Q: The target is molybdenum cofactor biosynthesis protein 1 from Rhabditida, identified by orthology and possibly a single domain: MPAEGVPLNPHANLLTTDEIIQLAEIFAANGVEKIRLTGGEPTLRKDLVDIVARLSAIRGIRQIGLTTNGIVLARKLEQLVEAGLTKLN

The starting antibody Fv is: VH: QVQLQQSGAELVKPGASVKLSCTPSGFTTDLILIQWVKQRPEQGLEWIGRILLIIGSTKYDPKFQGKATITADTSSNTAYLQLSSLTSEDTAVYYCASANIGETQRGTLFYWGQGTTVTVSS VL: DIEMTQSPSSLGVSVGEKVTMSCKSSQNLFDSTAKKNFLAWYQQKPGQSPKLLIYWASELESGVPDRFTGTGSGTDFTLTISSVKAEDLAVYYCQQGLSSPLTFGAGTKLELK

This is the structural model for those sequences.
């Protein structure tokens, strides 16, 4: 079955950091300028700040957004913005 | 278009305090980091610190601890730089600058205000 | 703190001349996470604010003429102007953006001979 046809535990299907970056590089090469981190709960990832830092270094990416249903601690938000986060929803 | 509008020139006496302002406009995001940079005559650029406007959190170069206080007023979307106990060493142009809005570059100062000249008369 | 050393402090040039100027950092500016050197170059004309020319050591900011070229990596960086124009007479600053406090070189002043 294709991955989208059999929904299992979302955490077991999470993309690795390298996979997220590889997809973003492909999107940027095809003219995408805006990336939005959503789905699951991005703030639960230990490497979220690193993901944002790597995304911000992709030529052509101009906006990095984060969608979350949780509370973003002030310290975490500061780290995310310094890494390149441009929008919070 | 993106602008950082700074307050006007200041002529002040030693020992006084001064409060400079920086108001961003044309930004498309709430996540604005305002950086403050000092430039003395015939000298280079020194980073003072920065503030994340939406929550008011600050970071300073330790050399400016006790000299500079960075604040924000979220209702007016304005950052402030207060300089205390002024001496001739504080005579400088003070810039506010920002990393890009809509361009995700950390540590790079894409937009600069026009600068505010502070002159401390001896 | 990361120290930034620029050389020369001033440089006399003629219009049309190729010029280079150096910036050295006390620490490696390559970030292994981002795979970028966090080095920027700014131009400052008399009475004006600094203007960004180059970021990530070699990326040209929008609207900057292609006669400006940034090269280098790690701790050694160079700004080159392939054919100087009169409007290029300014002070040029390098700046590391890797870690706080952000630090600048002392500048290279480009003057007409």
């Amino acid at each position: 079955m294709p991955a989208e046809g059999v929904p299992l535990n979302p955490h077991a299907n999470l993309l690795t950091t390298d996979e997220i970056i590889q997809l973003a590089e492909i999107f940027a090469a095809n003219g995408v300028e805006k990336i939005r981190l959503t789905g699951g709960e991005p703030t639960l990832r230990k490497d979220l700040v690193d993901i944002v830092a790597r995304l911000s270094a992709i030529r052509g990416i101009r906006q990095i957004g984060l969608t979350t249903n949780g509370i973003v601690l002030a310290r975490k938000l500061e780290q995310l913005v310094e890494a390149g986060l441009t929008k919070l929803n | 278009q993106v602008q950082l509008q700074q307050s006007g020139a200041e002529l002040v006496k030693p020992g006084a305090s001064v409060k400079l302002s920086c108001t961003p406009s044309g930004f498309t995001t709430d996540l604005i980091l305002i950086q403050w940079v000092k430039q003395r005559p015939e000298q280079g650029l020194e980073w003072i610190g920065r503030i994340l406007l939406i929550i008011g959190s600050t970071k300073y170069d330790p050399k400016f601890q006790g000299k500079a206080t960075i604040t924000a007023d979220t209702s007016s979307n304005t950052a402030y730089l207060q300089l205390s106990s002024l001496t001739s060493e504080d005579t400088a142009v003070y810039y506010c600058a920002s990393a890009n809005i809509g361009e995700t570059q950390r540590g790079t100062l894409f937009y600069w205000g026009q600068g505010t000249t502070v002159t401390v008369s001896s | 703190d990361i120290e930034m050393t620029q050389s020369p402090s001033s440089l006399g040039v003629s219009v049309g001349e190729k010029v280079t100027m150096s910036c050295k950092s006390s620490q490696n500016l390559f970030d292994s996470t981002a795979k970028k050197n966090f080095l920027a170059w700014y131009q400052q004309k008399p009475g004006q604010s600094p203007k960004l020319l180059i970021y990530w050591a070699s990326e040209l900011e929008s609207g900057v003429p292609d006669r400006f070229t940034g090269t280098g990596s790690g701790t050694d960086f160079t700004l080159t102007i392939s054919s100087v124009k009169a409007e290029d007479l300014a002070v040029y600053y390098c700046q590391q953006g890797l870690s706080s406090p952000l630090t600048f070189g002392a500048g290279t002043k480009l003057e007409l001979k």

How does it sit?

A: Every structure and outcome here comes from computation rather than experiment. Antibody residues are marked HC (heavy) or LC (light), numbered sequentially along each chain; unmarked residues are the target's. HC L31, L33, L52 and I55 cover a hydrophobic patch around target L77 and V81. HC R50 forms salt bridges with E78 and E82, the third HC loop reaches R62, and LC touches the helix bearing A57.

Q: What does HC R50A+I55F+S57E do?

A: It is expected to hurt. No reliable pose emerges, but the substitutions remove the arginine pairing with E78 and E82 and put an acid where serine touched E78, plausibly causing repulsion.

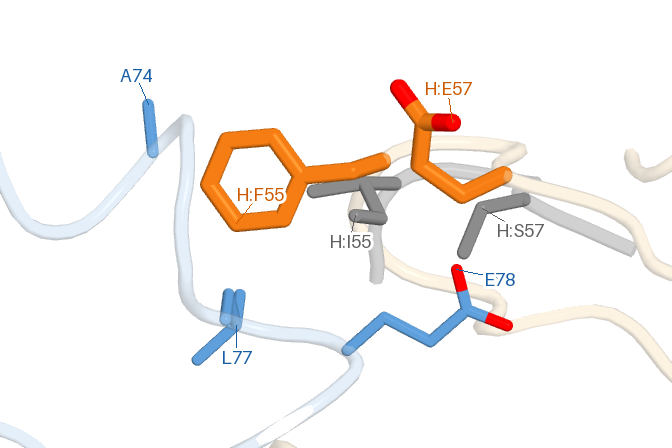
HC I55F+S57E near A74, L77 and E78, with old side chains gray, new ones orange and target residues blue. The close-ups each come from a single predicted structure, whose polar contacts are dashed; only those that persist from model to model count as bonds in the text.

Q: And HC L31V+G102D?

A: A predicted loss, again with an uncertain pose. Valine may be too short to replace leucine against V81 and L85 through K87, though the aspartate could also be responsible.

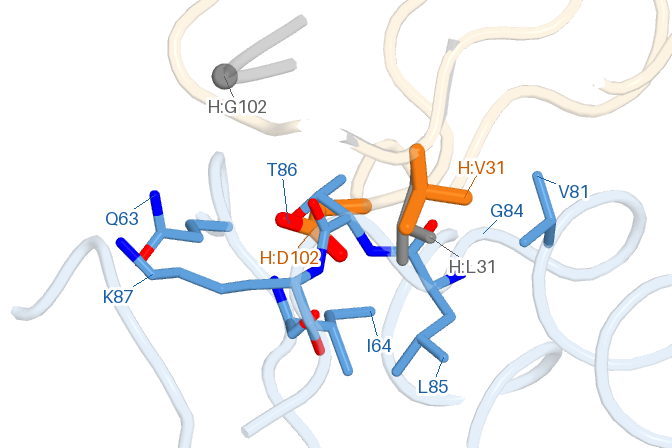
HC L31V+G102D overlaid on the earlier pose, near Q63, V81 and T86.

Q: What about HC G102A+F110Y?

A: This is a large predicted gain and becomes the parent sequence. Where glycine only brushed R62 and Q63, alanine packs against I64 and makes a backbone hydrogen bond with R62. HC D30 also gains bonds to T86 and K87. HC position 110 has no steady contact either way, so alanine is the likelier contributor, though neither substitution is tested alone.

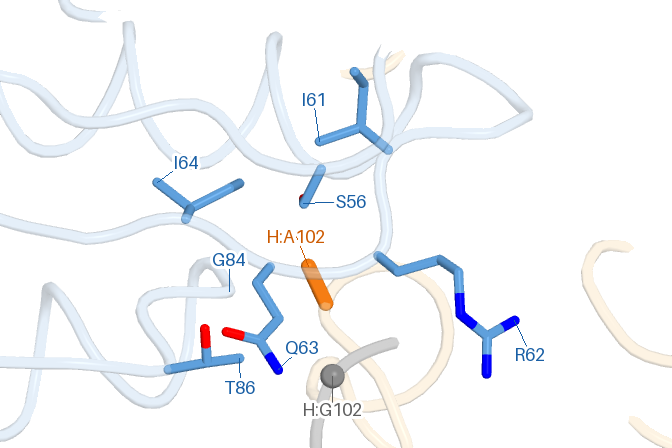
HC G102A near R62 and I64, with the old binder overlaid on the new pose.

Q: How does HC T28L+K59P fare?

A: It is predicted to destabilize the complex. Leucine cannot keep threonine's hydrogen bond to Q63, and proline gives up lysine's salt bridge to E82.

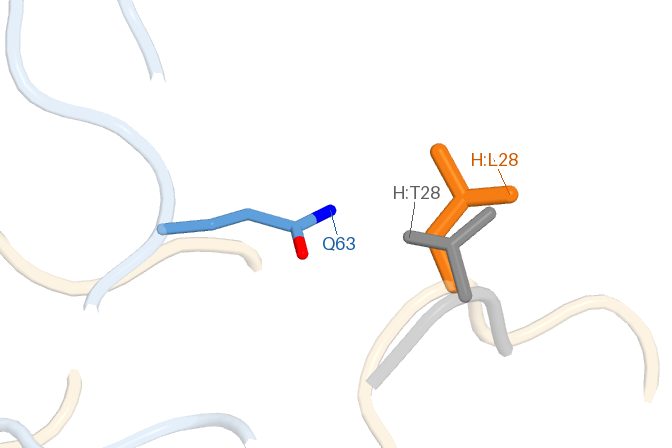
HC T28L beside Q63.

Q: HC R50Y with LC W56L+E59D?

A: The set is predicted to be very damaging. Tyrosine hydrogen-bonds to E82 but replaces two salt bridges, while leucine loses tryptophan's contact with A57. The aspartate still pairs with R59.

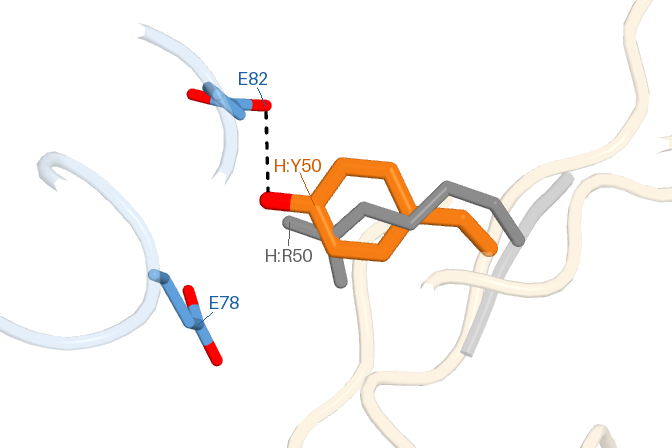
HC R50Y beside E78 and E82.

Q: What happens with HC L52D+S57N?

A: A large predicted loss. Leucine lay against L77, E78 and V81, whereas aspartate merely grazes V81. Asparagine keeps serine's contacts with E78, so the likelier problem is a charge on the hydrophobic patch.

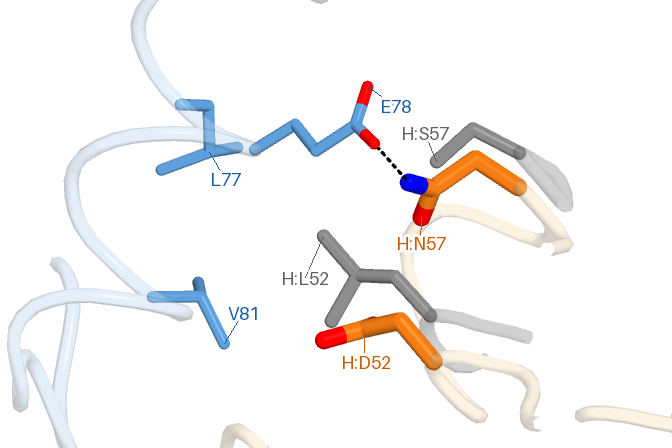
HC L52D+S57N near L77, E78 and V81.

Q: And HC E103S with LC D31Y+A34V?

A: This round is expected to help and gives the new parent sequence. Valine rests on A53 and A57, which alanine scarcely reached, perhaps improving the nonpolar fit. Serine gives up glutamate's contacts with R59 and G60, and the tyrosine makes no lasting contact. Their separate effects are unknown.

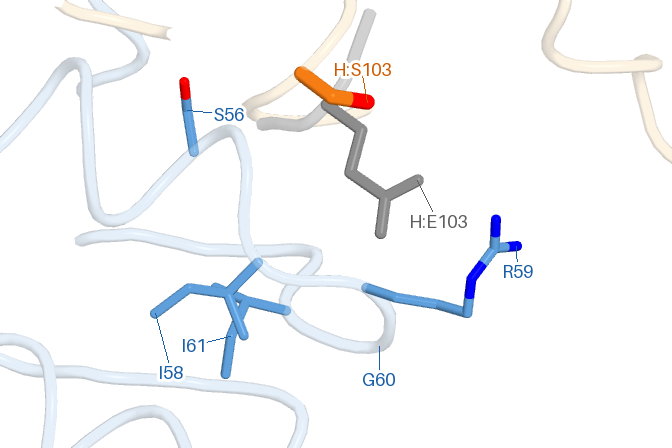
HC E103S near S56, R59 and G60.

Q: What of HC L31F+R106W with LC V34Y?

A: It is expected to hurt badly. Phenylalanine adds L77 but loses leucine's backbone bond to T86, tryptophan leans on E82, and tyrosine retains A53 and A57. HC I55 slips off L77, suggesting that the bulk displaces neighbors.

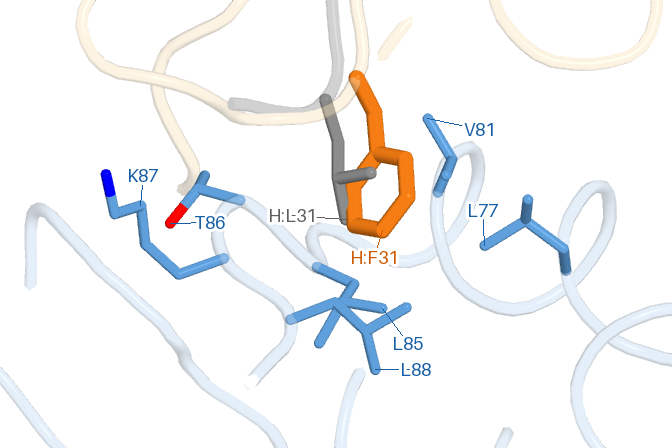
HC L31F among L77, V81 and L85 through L88.

Q: HC R50Q+S103K?

A: The pair is predicted to be damaging. Glutamine reaches both E78 and E82, but through neutral hydrogen bonds, which suggests that arginine's charge matters. Lysine, like serine, only skims S56.

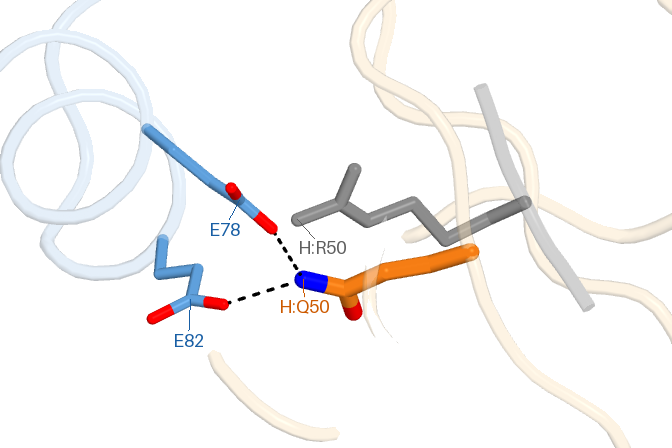
HC R50Q beside E78 and E82.

Q: How about HC A102V+S103P+Q105R?

A: It is predicted to destabilize the complex greatly. Valine loses alanine's backbone bond to R62, and proline takes over the contacts with S56, I64 and G84. Arginine keeps neither glutamine's packing on V81, G84 and T86 nor its hydrogen bond to the L85 backbone.

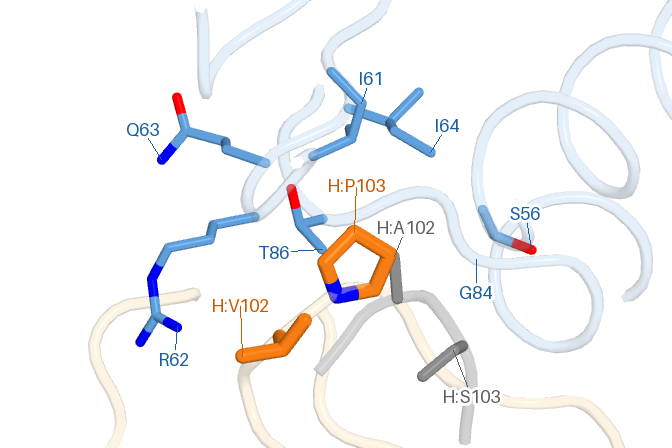
HC A102V+S103P near S56, R62 and I64, with the old binder overlaid on the new pose.

Q: What does HC L31F+L33F+R50H give?

A: A large predicted loss. Both phenylalanines touch V81, as the leucines did, but the backbone bond from HC position 31 to T86 disappears. Histidine, shorter than arginine and mostly neutral, forms neither salt bridge.

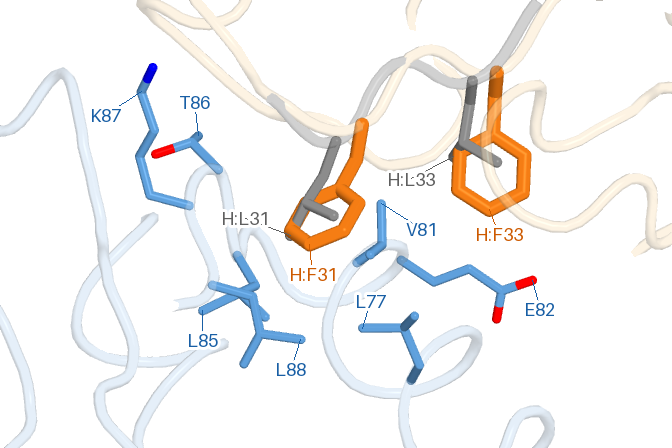
HC L31F+L33F near V81, E82 and T86.

Q: And HC L31S+A102S with LC T33V?

A: These are expected to hurt considerably. HC S31 bonds to the target backbone but keeps only V81 of leucine's broad packing. HC S102 loses alanine's seat on S56, I64 and G84, perhaps because a hydroxyl suits it poorly. LC V33 preserves threonine's contacts.

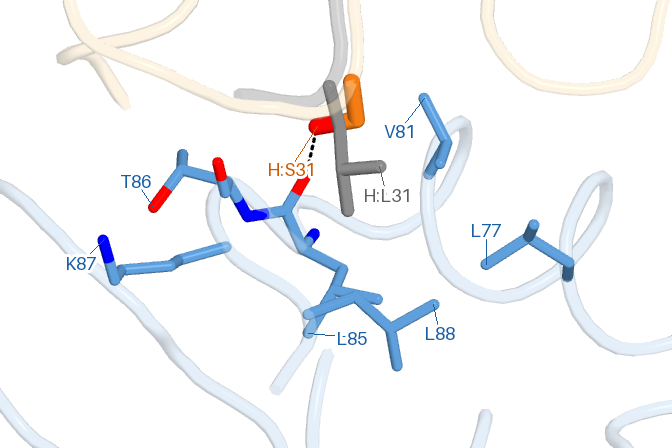
HC L31S near V81, L85 and T86.

Q: What about HC R50K+A102Y+R106T?

A: This is predicted to be highly damaging, although threonine gains a bond to the E82 backbone. Lysine keeps the salt bridge to E82 but misses E78. Tyrosine contacts only R62, apparently too large for the space alanine filled.

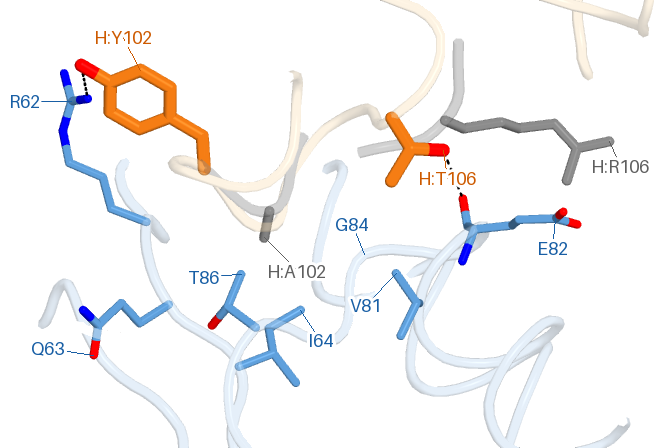
HC A102Y+R106T near R62, I64 and E82.

Q: HC A102Q with LC W56I?

A: Another large predicted loss. Glutamine lies against R62 without alanine's backbone bond or its other packing, and isoleucine lacks the contact with A57 that the broad tryptophan ring made.

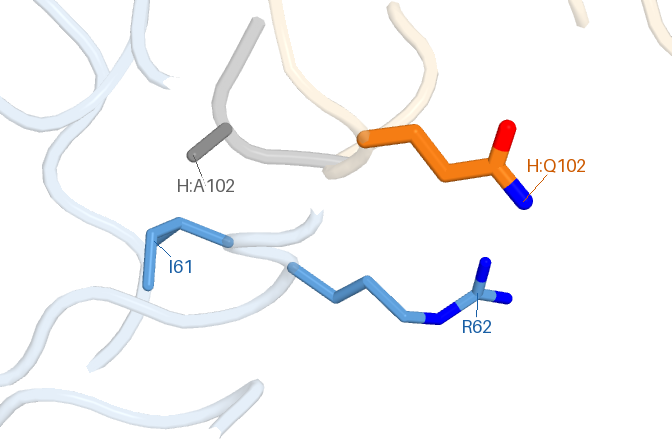
HC A102Q near I61 and R62, with the old binder overlaid on the new pose.

Q: How does HC A102E with LC V34Y+L102I do?

A: It is predicted to destabilize the complex severely. Glutamate gains a salt bridge to R62, which seemingly cannot repay the loss of alanine's close fit. Tyrosine adds a bond to the A83 backbone, and LC position 102 stays off the interface.

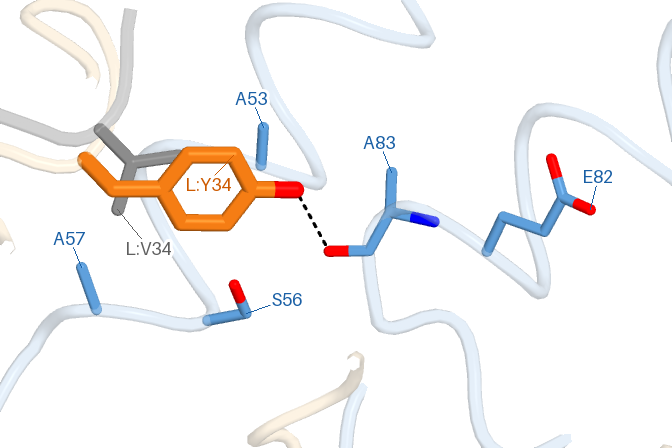
LC V34Y near A53, A57 and A83.

Q: And HC S57Y+R106L?

A: The pair is expected to hurt a great deal. Tyrosine touches E78 without serine's hydrogen bond, and leucine meets A83 where arginine grazed E82. HC L52 loses E78 and HC Q105 loses V81, possibly through crowding.

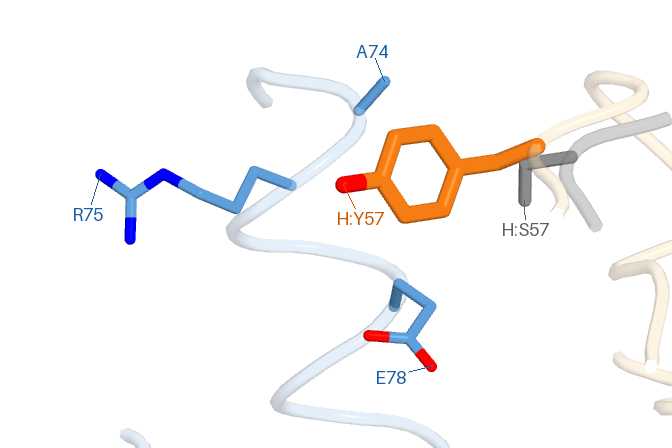
HC S57Y near A74, R75 and E78.

Q: What about HC S57A with LC F38L?

A: This is predicted to be advantageous and becomes the parent sequence. Alanine stays against E78 without the hydrogen bond, so that bond appears dispensable. LC position 38 has no stable contact before or after. The contacts do not explain the gain.

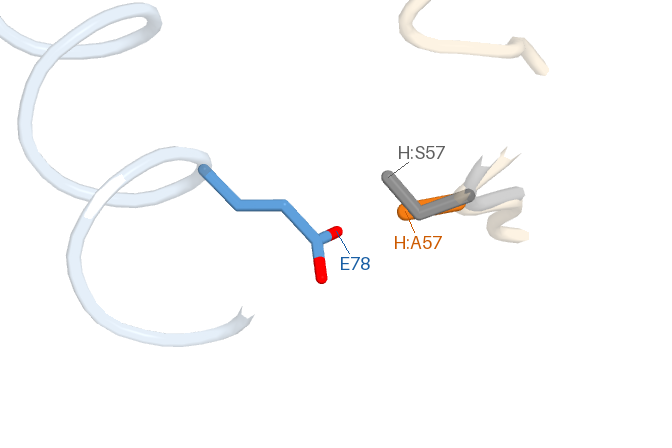
HC S57A beside E78.

Q: And HC A57I+I101A+Q105R?

A: A predicted loss, with a shifted pose. Isoleucine extends to A74 and R75, but alanine at HC position 101 loses R62, and arginine again forfeits glutamine's contacts around V81 and L85.

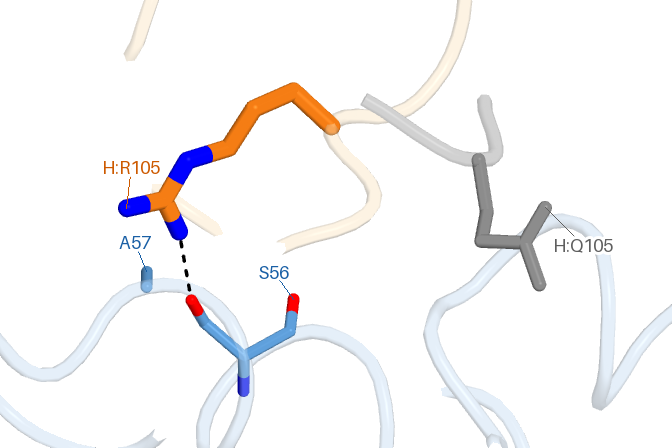
HC Q105R with target S56 and A57, the old binder overlaid on the new pose.

Q: Which design is best overall?

A: The one carrying HC S57A+G102A+E103S+F110Y and LC D31Y+A34V+F38L, a large predicted gain over the start, with a confidently modelled interface: VH: QVQLQQSGAELVKPGASVKLSCTPSGFTTDLILIQWVKQRPEQGLEWIGRILLIIGATKYDPKFQGKATITADTSSNTAYLQLSSLTSEDTAVYYCASANIASTQRGTLYYWGQGTTVTVSS VL: DIEMTQSPSSLGVSVGEKVTMSCKSSQNLFYSTVKKNLLAWYQQKPGQSPKLLIYWASELESGVPDRFTGTGSGTDFTLTISSVKAEDLAVYYCQQGLSSPLTFGAGTKLELK

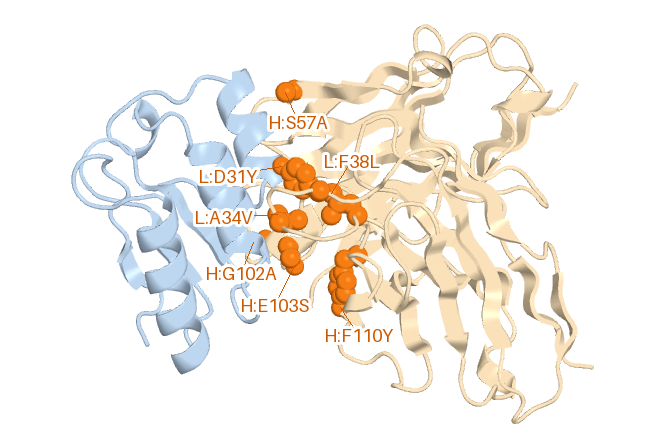
The final complex, target pale blue and binder pale orange, with side chains changed from the start as orange spheres.

Q: What does this target want from a binder?

A: The predictions favor aliphatic side chains at HC positions 31, 33, 52 and 55 over the L77 and V81 patch, with HC R50 and HC K59 supplying positive charge for E78 and E82. They favor backbone bonds to T86 and R62, alanine at HC 102 against I64, and glutamine at HC 105 beside L85. A small residue suits HC 57, while LC V34 and LC W56 cover target A57.

Designs fare worse with aromatic or shorter residues at HC 31, anything larger than alanine at HC 102, an acid at HC 52, arginine at HC 105, or any tested replacement of HC R50. Because the substitutions come in groups, each of these preferences is an inference.